# Mutational analysis of a nanobody against a Listeria primase-like DNA-binding domain

The site on this primase-like DNA-binding domain-containing protein from Listeria mixes two kinds of chemistry. Lysines and glutamates, which are costly to strip of water, lie among aromatic and aliphatic side chains that benefit from burial. A binder has to cover the nonpolar groups while leaving the charges solvated or giving them polar partners. None of the binders described here was made or assayed, and all structures and binding effects are computed.

Target sequence: GLGMPKAVEKASSEYKSEMDVITAFIEDCCDVGEKQEVDVKVLYETYREWAKDNGQYLMSNTKFGKELGLKFEKKKTNSRRKYIGVALNKEYFKINMNF

Starting nanobody: QVQLQESGGGLVQAGGSLRLSCAASGSLDYILARGWYRQAPGKLRELVAAIPENGDTLYADSVKGRFTISRDNAKNTVYLQMNSLKAEDTAVYYCNALRVLGGRPNDYWGQGTQVTVSS

This is the structural model for those sequences.
Amino acid sequence: GLGMPKAVEKASSEYKSEMDVITAFIEDCCDVGEKQEVDVKVLYETYREWAKDNGQYLMSNTKFGKELGLKFEKKKTNSRRKYIGVALNKEYFKINMNF
Amino acid sequence: QVQLQESGGGLVQAGGSLRLSCAASGSLDYILARGWYRQAPGKLRELVAAIPENGDTLYADSVKGRFTISRDNAKNTVYLQMNSLKAEDTAVYYCNALRVLGGRPNDYWGQGTQVTVSS
Repeated sequence: GLGMPKAVEKASSEYKSEMDVITAFIEDCCDVGEKQEVDVKVLYETYREWAKDNGQYLMSNTKFGKELGLKFEKKKTNSRRKYIGVALNKEYFKINMNF
Repeated sequence: QVQLQESGGGLVQAGGSLRLSCAASGSLDYILARGWYRQAPGKLRELVAAIPENGDTLYADSVKGRFTISRDNAKNTVYLQMNSLKAEDTAVYYCNALRVLGGRPNDYWGQGTQVTVSS
């Protein structure tokens, strides 16, 4: 036999890849902690470039915001929205600032 | 776009102090970090200090303990306090803003300000 049908195997693999992408992005680019915060717009744009650079699934702004909002609370201050509990890590800045 | 204006450079004796300022104007959305770089003649531009929008400041090893980066959000201005200056600190200092919008993070630069430390 050939194992499970390709359509089912592809759909299962795609779902797992989407879940893994959020985790991988946070592990690569972020620090998690109670005092951490980051602008919603900045985090999405950073994810987009990271995903392109690493050949990862590129979620829309709406889907990324929904998925991140399930993990981290959003707070609005002075017309800026921020995620609470997550921020870009020091290594991200070292790389992007040619440190 | 972002425009950056440095001030505060000049001539100073070794052991002395200077404070550089960098005022930012224009669109400030999507800023990841502000920073200071320097370039001495015949050398590559190097990072001196950075202040991320959120997160800890960063310093080159050669300036730790002597230089302090800070910011005043009300004035959209970043400062570099330079103490215990050495001849090796002589360079053109450039302020920098790092933005992420519609592509890779892009650097925006001021025109530079000369710092000269005499022995």

Numbering is sequential along each chain and follows no antibody scheme. Mutations always refer to the binder, and each variant is built on and compared with the running best, initially the starting nanobody.

In the starting model, binder CDR1 spans helical residues from target K41 to M97, and CDR2 meets target E37, K90, F93, K94 and M97. CDR3 reaches target V42, E45 and N96, while the binder's framework residues Y37 and L47 converge on target M97.

## Y30W

Y30W is computed to be unfavorable. The CDR1 tyrosine rests against target K41 and E45, but with tryptophan the complex cannot be modelled reliably. The larger indole may fit poorly beside these charged helical residues.

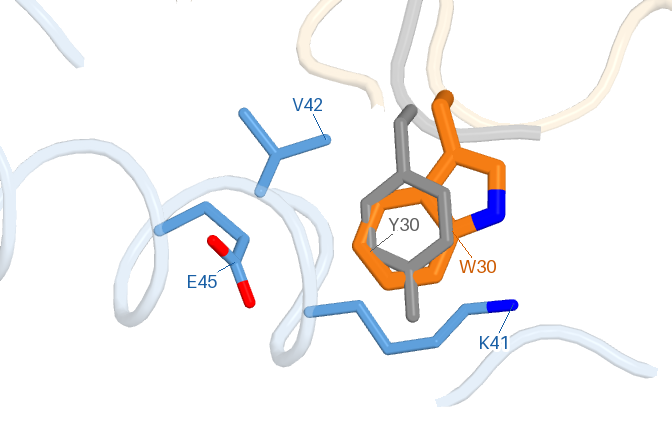
Y30W beside target K41, V42 and E45, with the old side chain in gray, the new one in orange and target residues in blue. These views use one predicted model apiece and draw its polar contacts as dashes; the text follows the consensus of the predictions, so the two can differ.

## L32Y

L32Y underperforms in silico by a wide margin. The CDR1 leucine lies against target V42 and Y92, whereas the variant has no dependable binding mode. A long, rigid phenol plausibly overfills a nonpolar space suited to an aliphatic side chain.

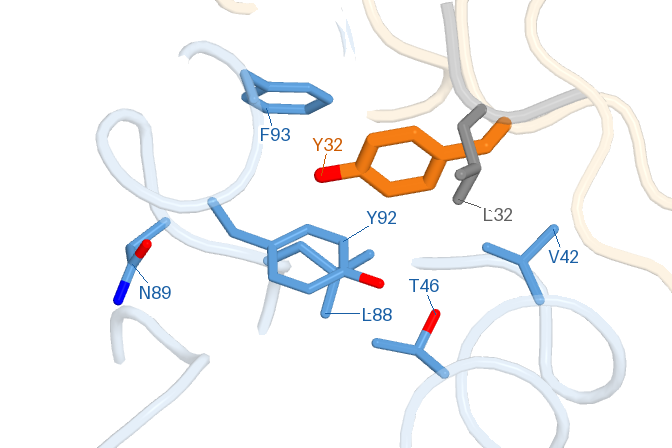
L32Y with target V42, T46, L88, N89, Y92 and F93.

## R104H

R104H is expected to reduce affinity. The CDR3 arginine only grazes target E49, and the histidine variant's placement is uncertain. Losing positive charge near a glutamate could matter, although so slight a contact explains little.

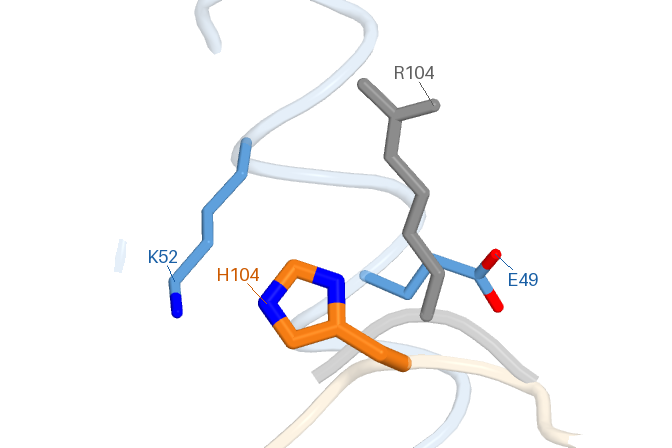
R104H near target E49 and K52.

## G103R

G103R also underperforms in silico. This CDR3 glycine makes marginal contact with target E49, and arginine yields no trustworthy model despite its complementary charge. The loop may depend on backbone angles that glycine adopts most easily.

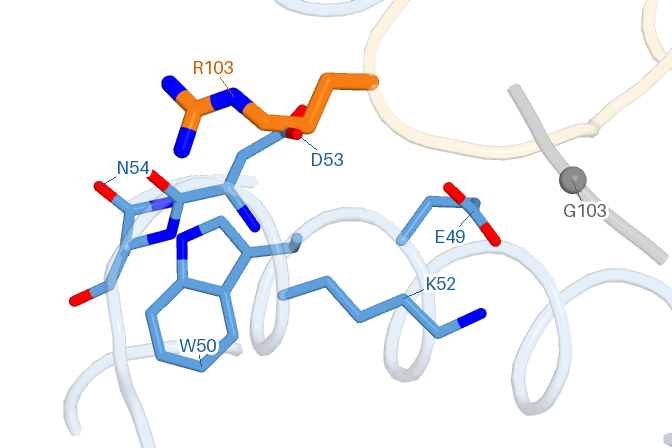
G103R laid onto the earlier design's pose, near target E49, W50, K52, D53 and N54.

## G35V/T57L/R104Q

Together, G35V/T57L/R104Q are computed to be unfavorable. Beforehand, binder G35 in CDR1 has no stable target contact, T57 in CDR2 brushes target K90, and R104 brushes target E49. The variant's orientation is unresolved. It again removes the arginine, but the loss cannot be assigned to any one mutation.

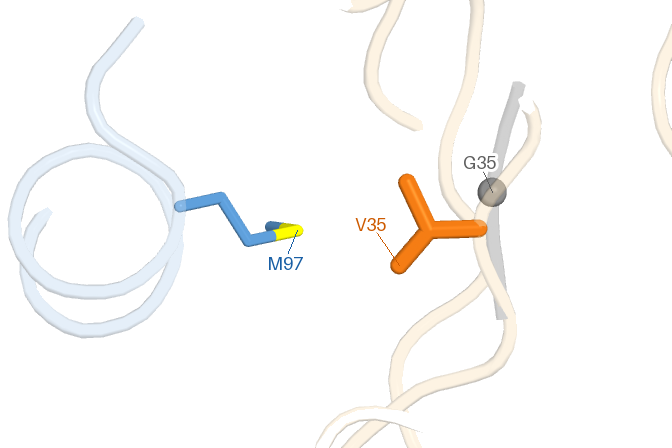
G35V shown with target M97.

## Y30E/A33I/N54R

Y30E/A33I/N54R is expected to reduce affinity sharply, and no reliable complex emerges. The mutations alter binder Y30 at target K41 and E45, binder A33 at target F93 and M97, and binder N54 at target E37. Glutamate could be repelled by target E45, or isoleucine could crowd the alanine's nonpolar neighbors, but these possibilities are not separated.

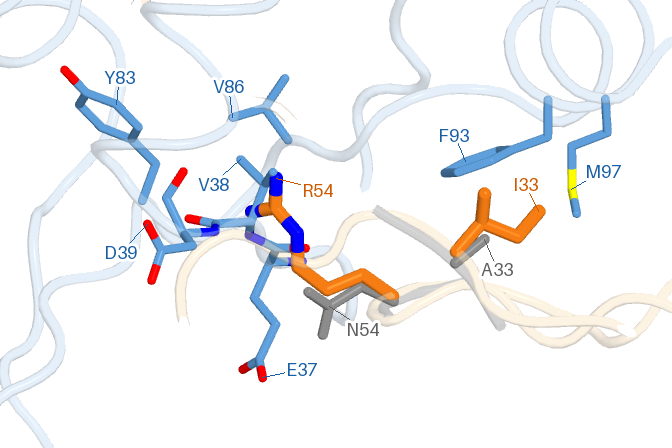
N54R and A33I laid onto the earlier design's pose, with target E37, V38, D39, F93 and M97 among the residues drawn.

## D29Y

D29Y is computed to be strongly unfavorable. The CDR1 aspartate sits at the fringe of target K41 and R80, and the tyrosine variant cannot be placed with confidence. Although direct contact is slight, a carboxylate may provide useful attraction to these basic residues.

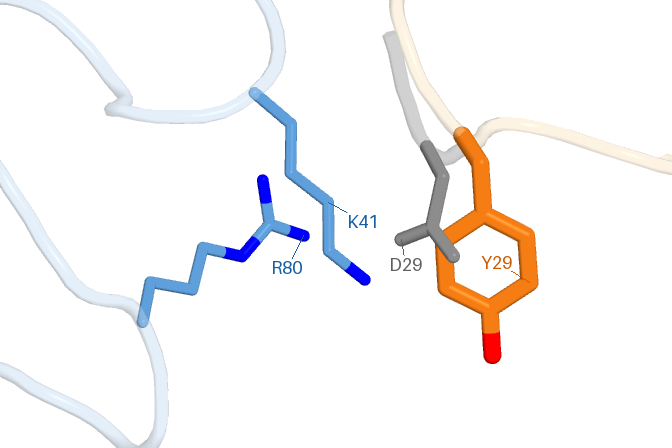
D29Y near target K41 and R80.

## Y30K/L58H/L101I

Y30K/L58H/L101I underperforms badly in silico, leaving the binding geometry undefined. Originally, binder Y30 meets target K41 and E45, L58 in CDR2 lies along target K90 and K94, and L101 in CDR3 skims target E45. A lysine beside target K41, or a polar ring against the lysines' hydrocarbon stems, could be responsible; neither is isolated.

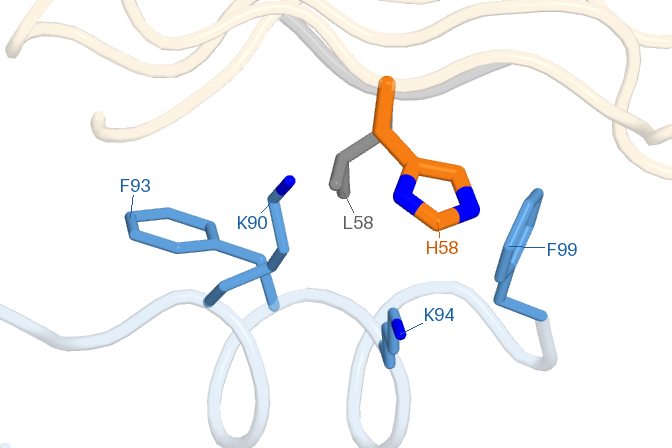
L58H laid onto the earlier design's pose, with target K90, F93, K94 and F99.

## N54Y

N54Y is computed to be roughly neutral and is not retained. The CDR2 asparagine contacts target E37, while tyrosine extends to V38, D39 and K82 as well. Binder A50 and D56 gain contact with target F99 and K90, respectively, and binder L58 loses target K94. Covering more of a largely charged surface may return little more than it costs in desolvation.

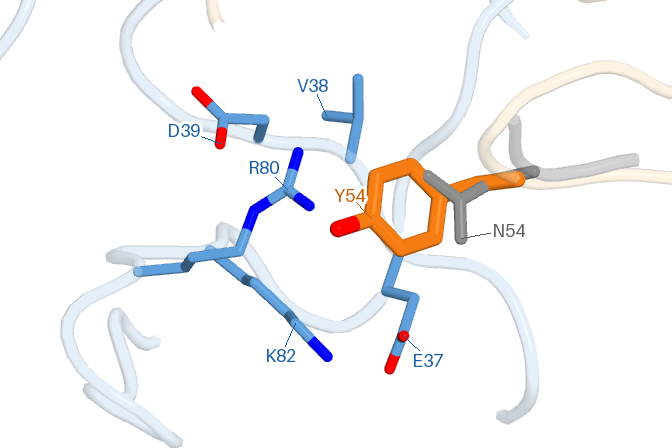
N54Y with target E37, V38, D39, R80 and K82.

## P52M

P52M outperforms the starting nanobody in silico and becomes the running best. Proline at this CDR2 position contacts target F93; methionine keeps that contact and adds target K90. Its flexible, nonpolar chain probably suits both the aromatic ring and the lysine's stem.

Nearby, binder L32 exchanges target V42 for F93, and binder N54 leaves target E37. Binder E53 gains a hydrogen bond to the backbone of target D39, at the price of bringing like charges together.

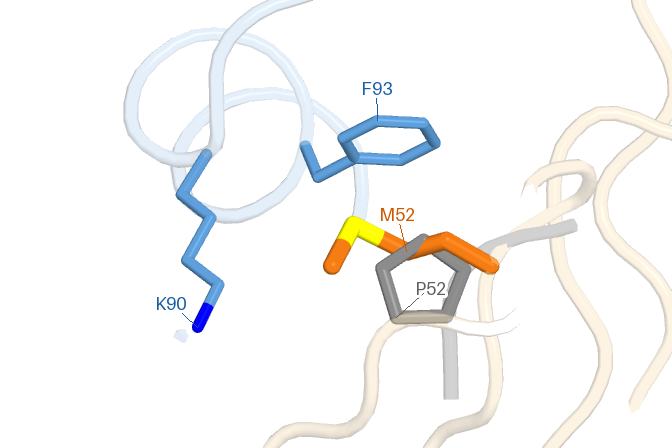
P52M with target K90 and F93.

## P105T

P105T is expected to enhance affinity and joins P52M in the running best. The CDR3 proline lies against target N96, whereas threonine hydrogen-bonds to target E49 through both backbone and side chain. Proline has neither an amide hydrogen nor a hydroxyl, so these new donors for the carboxylate are a likely source of the gain.

Binder G103 also gains a backbone hydrogen bond to target E45, and binder L32 recovers target V42. Binder D29, E53 and L101 lose packing with target K41, D39 and E45, respectively.

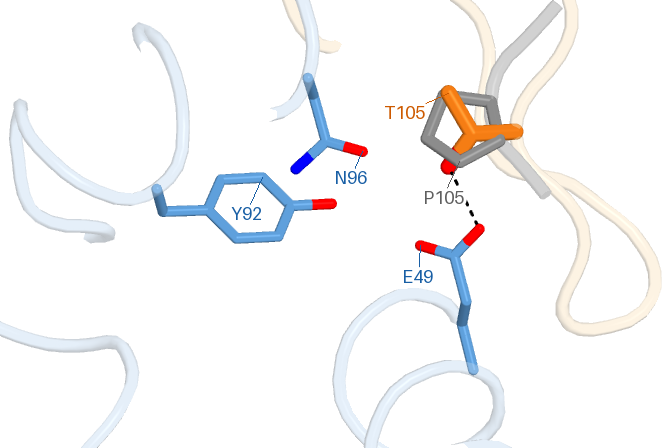
P105T with target E49, Y92 and N96.

## G103S

G103S is computed to be highly unfavorable. Serine gives up the glycine's backbone hydrogen bond to target E45 and merely brushes target E49. Backbone hydrogen bonds from binder T105 to target E49 and binder T57 to target K90 also disappear, while binder L58 gains target F99. Even a small side chain appears to disturb the loop's fit.

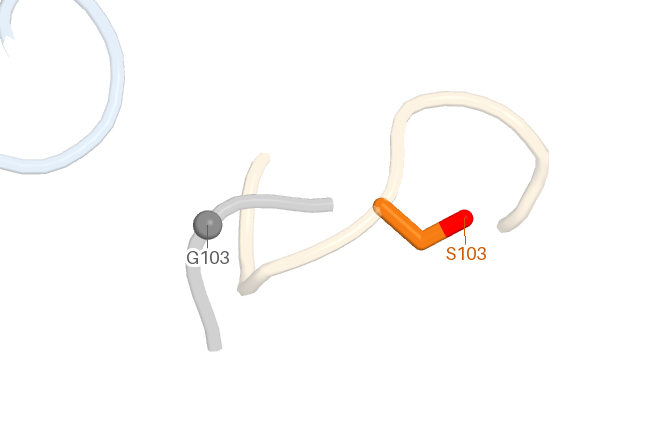
G103S, with the old binder laid onto the new pose and no target residue close enough to be drawn.

## E53Y

E53Y leaves predicted affinity essentially unchanged and is not kept at this stage. The CDR2 glutamate contacts target V38. Tyrosine lies against target V38, L88 and F93 and hydrogen-bonds to the backbone of target strand residues E37 and L88. Binder Y30 gains target V42, but binder D29 loses a salt bridge to target K41 and binder L98 loses target N96. These losses may offset the better local fit.

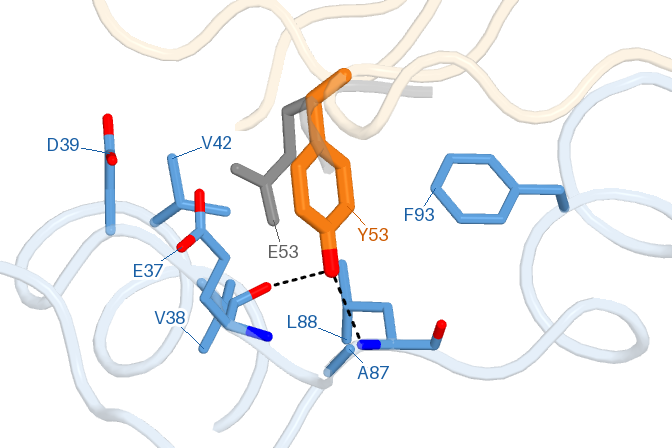
E53Y with target E37, V38, D39, L88 and F93 among the residues drawn.

## Y30S/V100I/L101A

Y30S/V100I/L101A performs about as well as the running best in silico and is not adopted. Binder S30 keeps target K41 but loses E45. In CDR3, I100 retains target E45 and trades V42 for T46 and E49, while A101, like the leucine, only skims target E45. Binder D29 gains a backbone hydrogen bond to target R80, and binder R99 comes near the like charge of target K41. In this combination, at least, the ring at binder position 30 is dispensable.

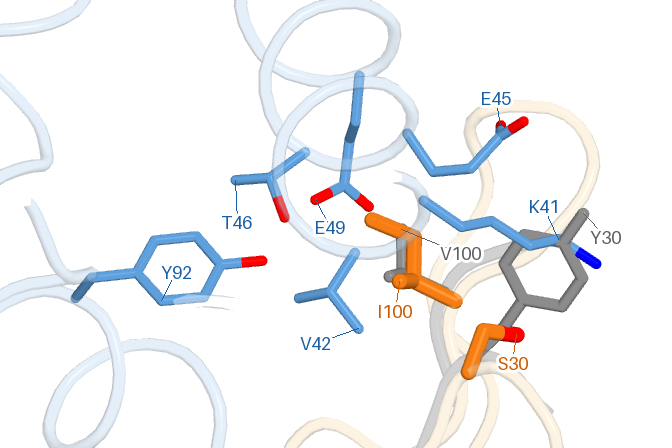
V100I and Y30S with target K41, V42, E45, T46, E49 and Y92.

## G103P

G103P is expected to reduce affinity substantially. Proline cannot donate the glycine's backbone hydrogen bond to target E45 and makes no persistent target contact. Binder G102 loses its own backbone bond to E45, and binder L32 and V100 both leave target V42. Taken with arginine and serine, this result suggests that the loop needs glycine's conformational freedom.

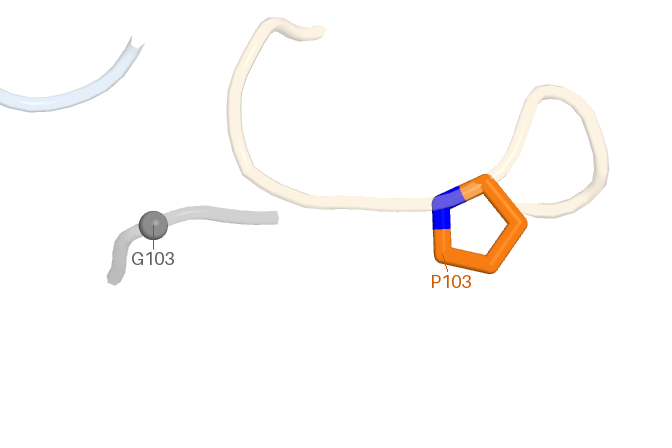
G103P, with the old binder laid onto the new pose and no target residue within drawing range.

## Y30L/A33P/N96D

Y30L/A33P/N96D underperforms markedly in silico, and its binding mode is uncertain. Before mutation, binder Y30 contacts target K41 and E45, binder A33 contacts target F93 and M97, and binder N96 in CDR3 grazes target M97. Proline might distort CDR1, or aspartate might put a charge beside the methionine, but the individual effects are unknown.

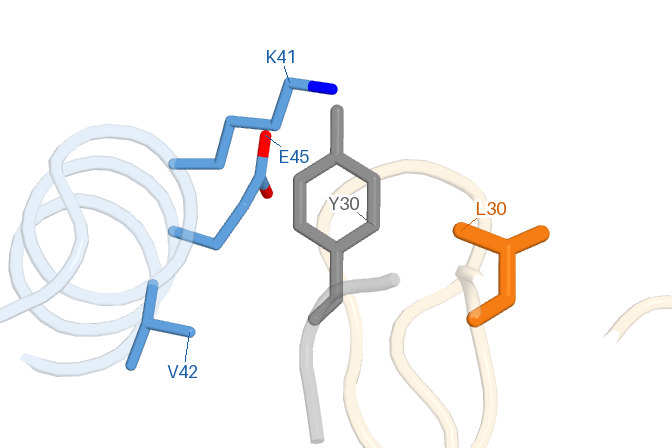
Y30L laid onto the earlier design's pose, with target K41, V42 and E45.

## Y30S/L32I/E53Y

Y30S/L32I/E53Y is computed to be favorable, and all three mutations are carried forward. Binder S30 gives up the tyrosine's packing and only lightly touches target K41 and V42. Binder I32 preserves the leucine's contacts with target V42, Y92 and F93. Binder Y53 again extends from target V38 to L88 and F93 and hydrogen-bonds to the backbone of E37 and L88.

Binder T105 adds a hydrogen bond to target Y92 and contact with target N96, and binder L98 shifts from target N96 to M97. Binder D56 and V100 lose target K90 and V42, respectively. E53Y alone is neutral and the other two mutations are never isolated, so the gain belongs to the combination.

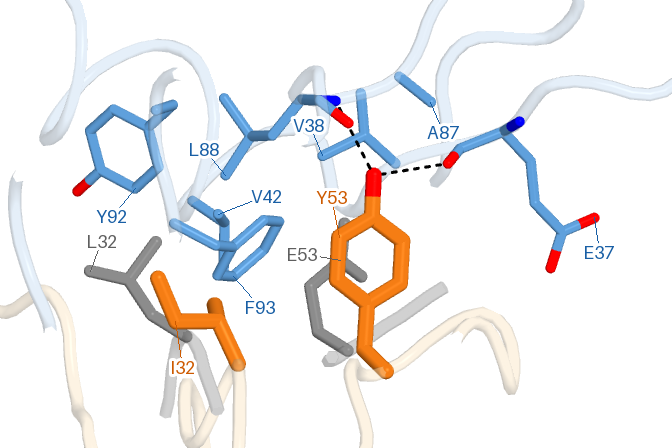
E53Y and L32I with target E37, V38, V42, A87, L88, Y92 and F93.

## The final design

The best design overall is Y30S/L32I/P52M/E53Y/P105T. It far outperforms the starting nanobody in silico, and its interface is predicted with confidence.

Final nanobody: QVQLQESGGGLVQAGGSLRLSCAASGSLDSIIARGWYRQAPGKLRELVAAIMYNGDTLYADSVKGRFTISRDNAKNTVYLQMNSLKAEDTAVYYCNALRVLGGRTNDYWGQGTQVTVSS

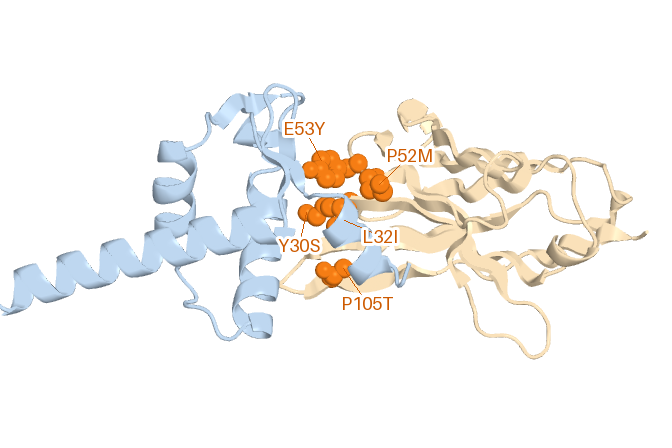
The whole final complex, with the target in pale blue, the binder in pale orange and side chains that differ from the start as orange spheres.

## What the target asks of a binder

The predictions favor nonpolar coverage of target V42, Y92, F93 and M97. This comes from a branched aliphatic residue at binder position 32, a flexible methionine at 52 that also reaches target K90, and the retained binder A33, L47, A50 and L98. Binder L58 covers target K90 and K94. Tyrosine at binder position 53 fits against target V38, L88 and F93, although its predicted benefit appears only alongside the CDR1 mutations.

Around this core, the models favor matched polar partners. Binder D29 forms a salt bridge with target K41, the G103 backbone bonds to target E45, and T105 bonds to target E49 and Y92. Binder Y37 hydrogen-bonds to the backbone of target M97, and the binder T57 backbone to target K90.

The predictions argue against tryptophan at binder position 30, where serine is tolerated, and against tyrosine at 29 or 32. They favor keeping arginine at 104 and, most consistently, glycine at 103. Added contact alone, as with tyrosine at binder position 54, is not enough to raise predicted affinity.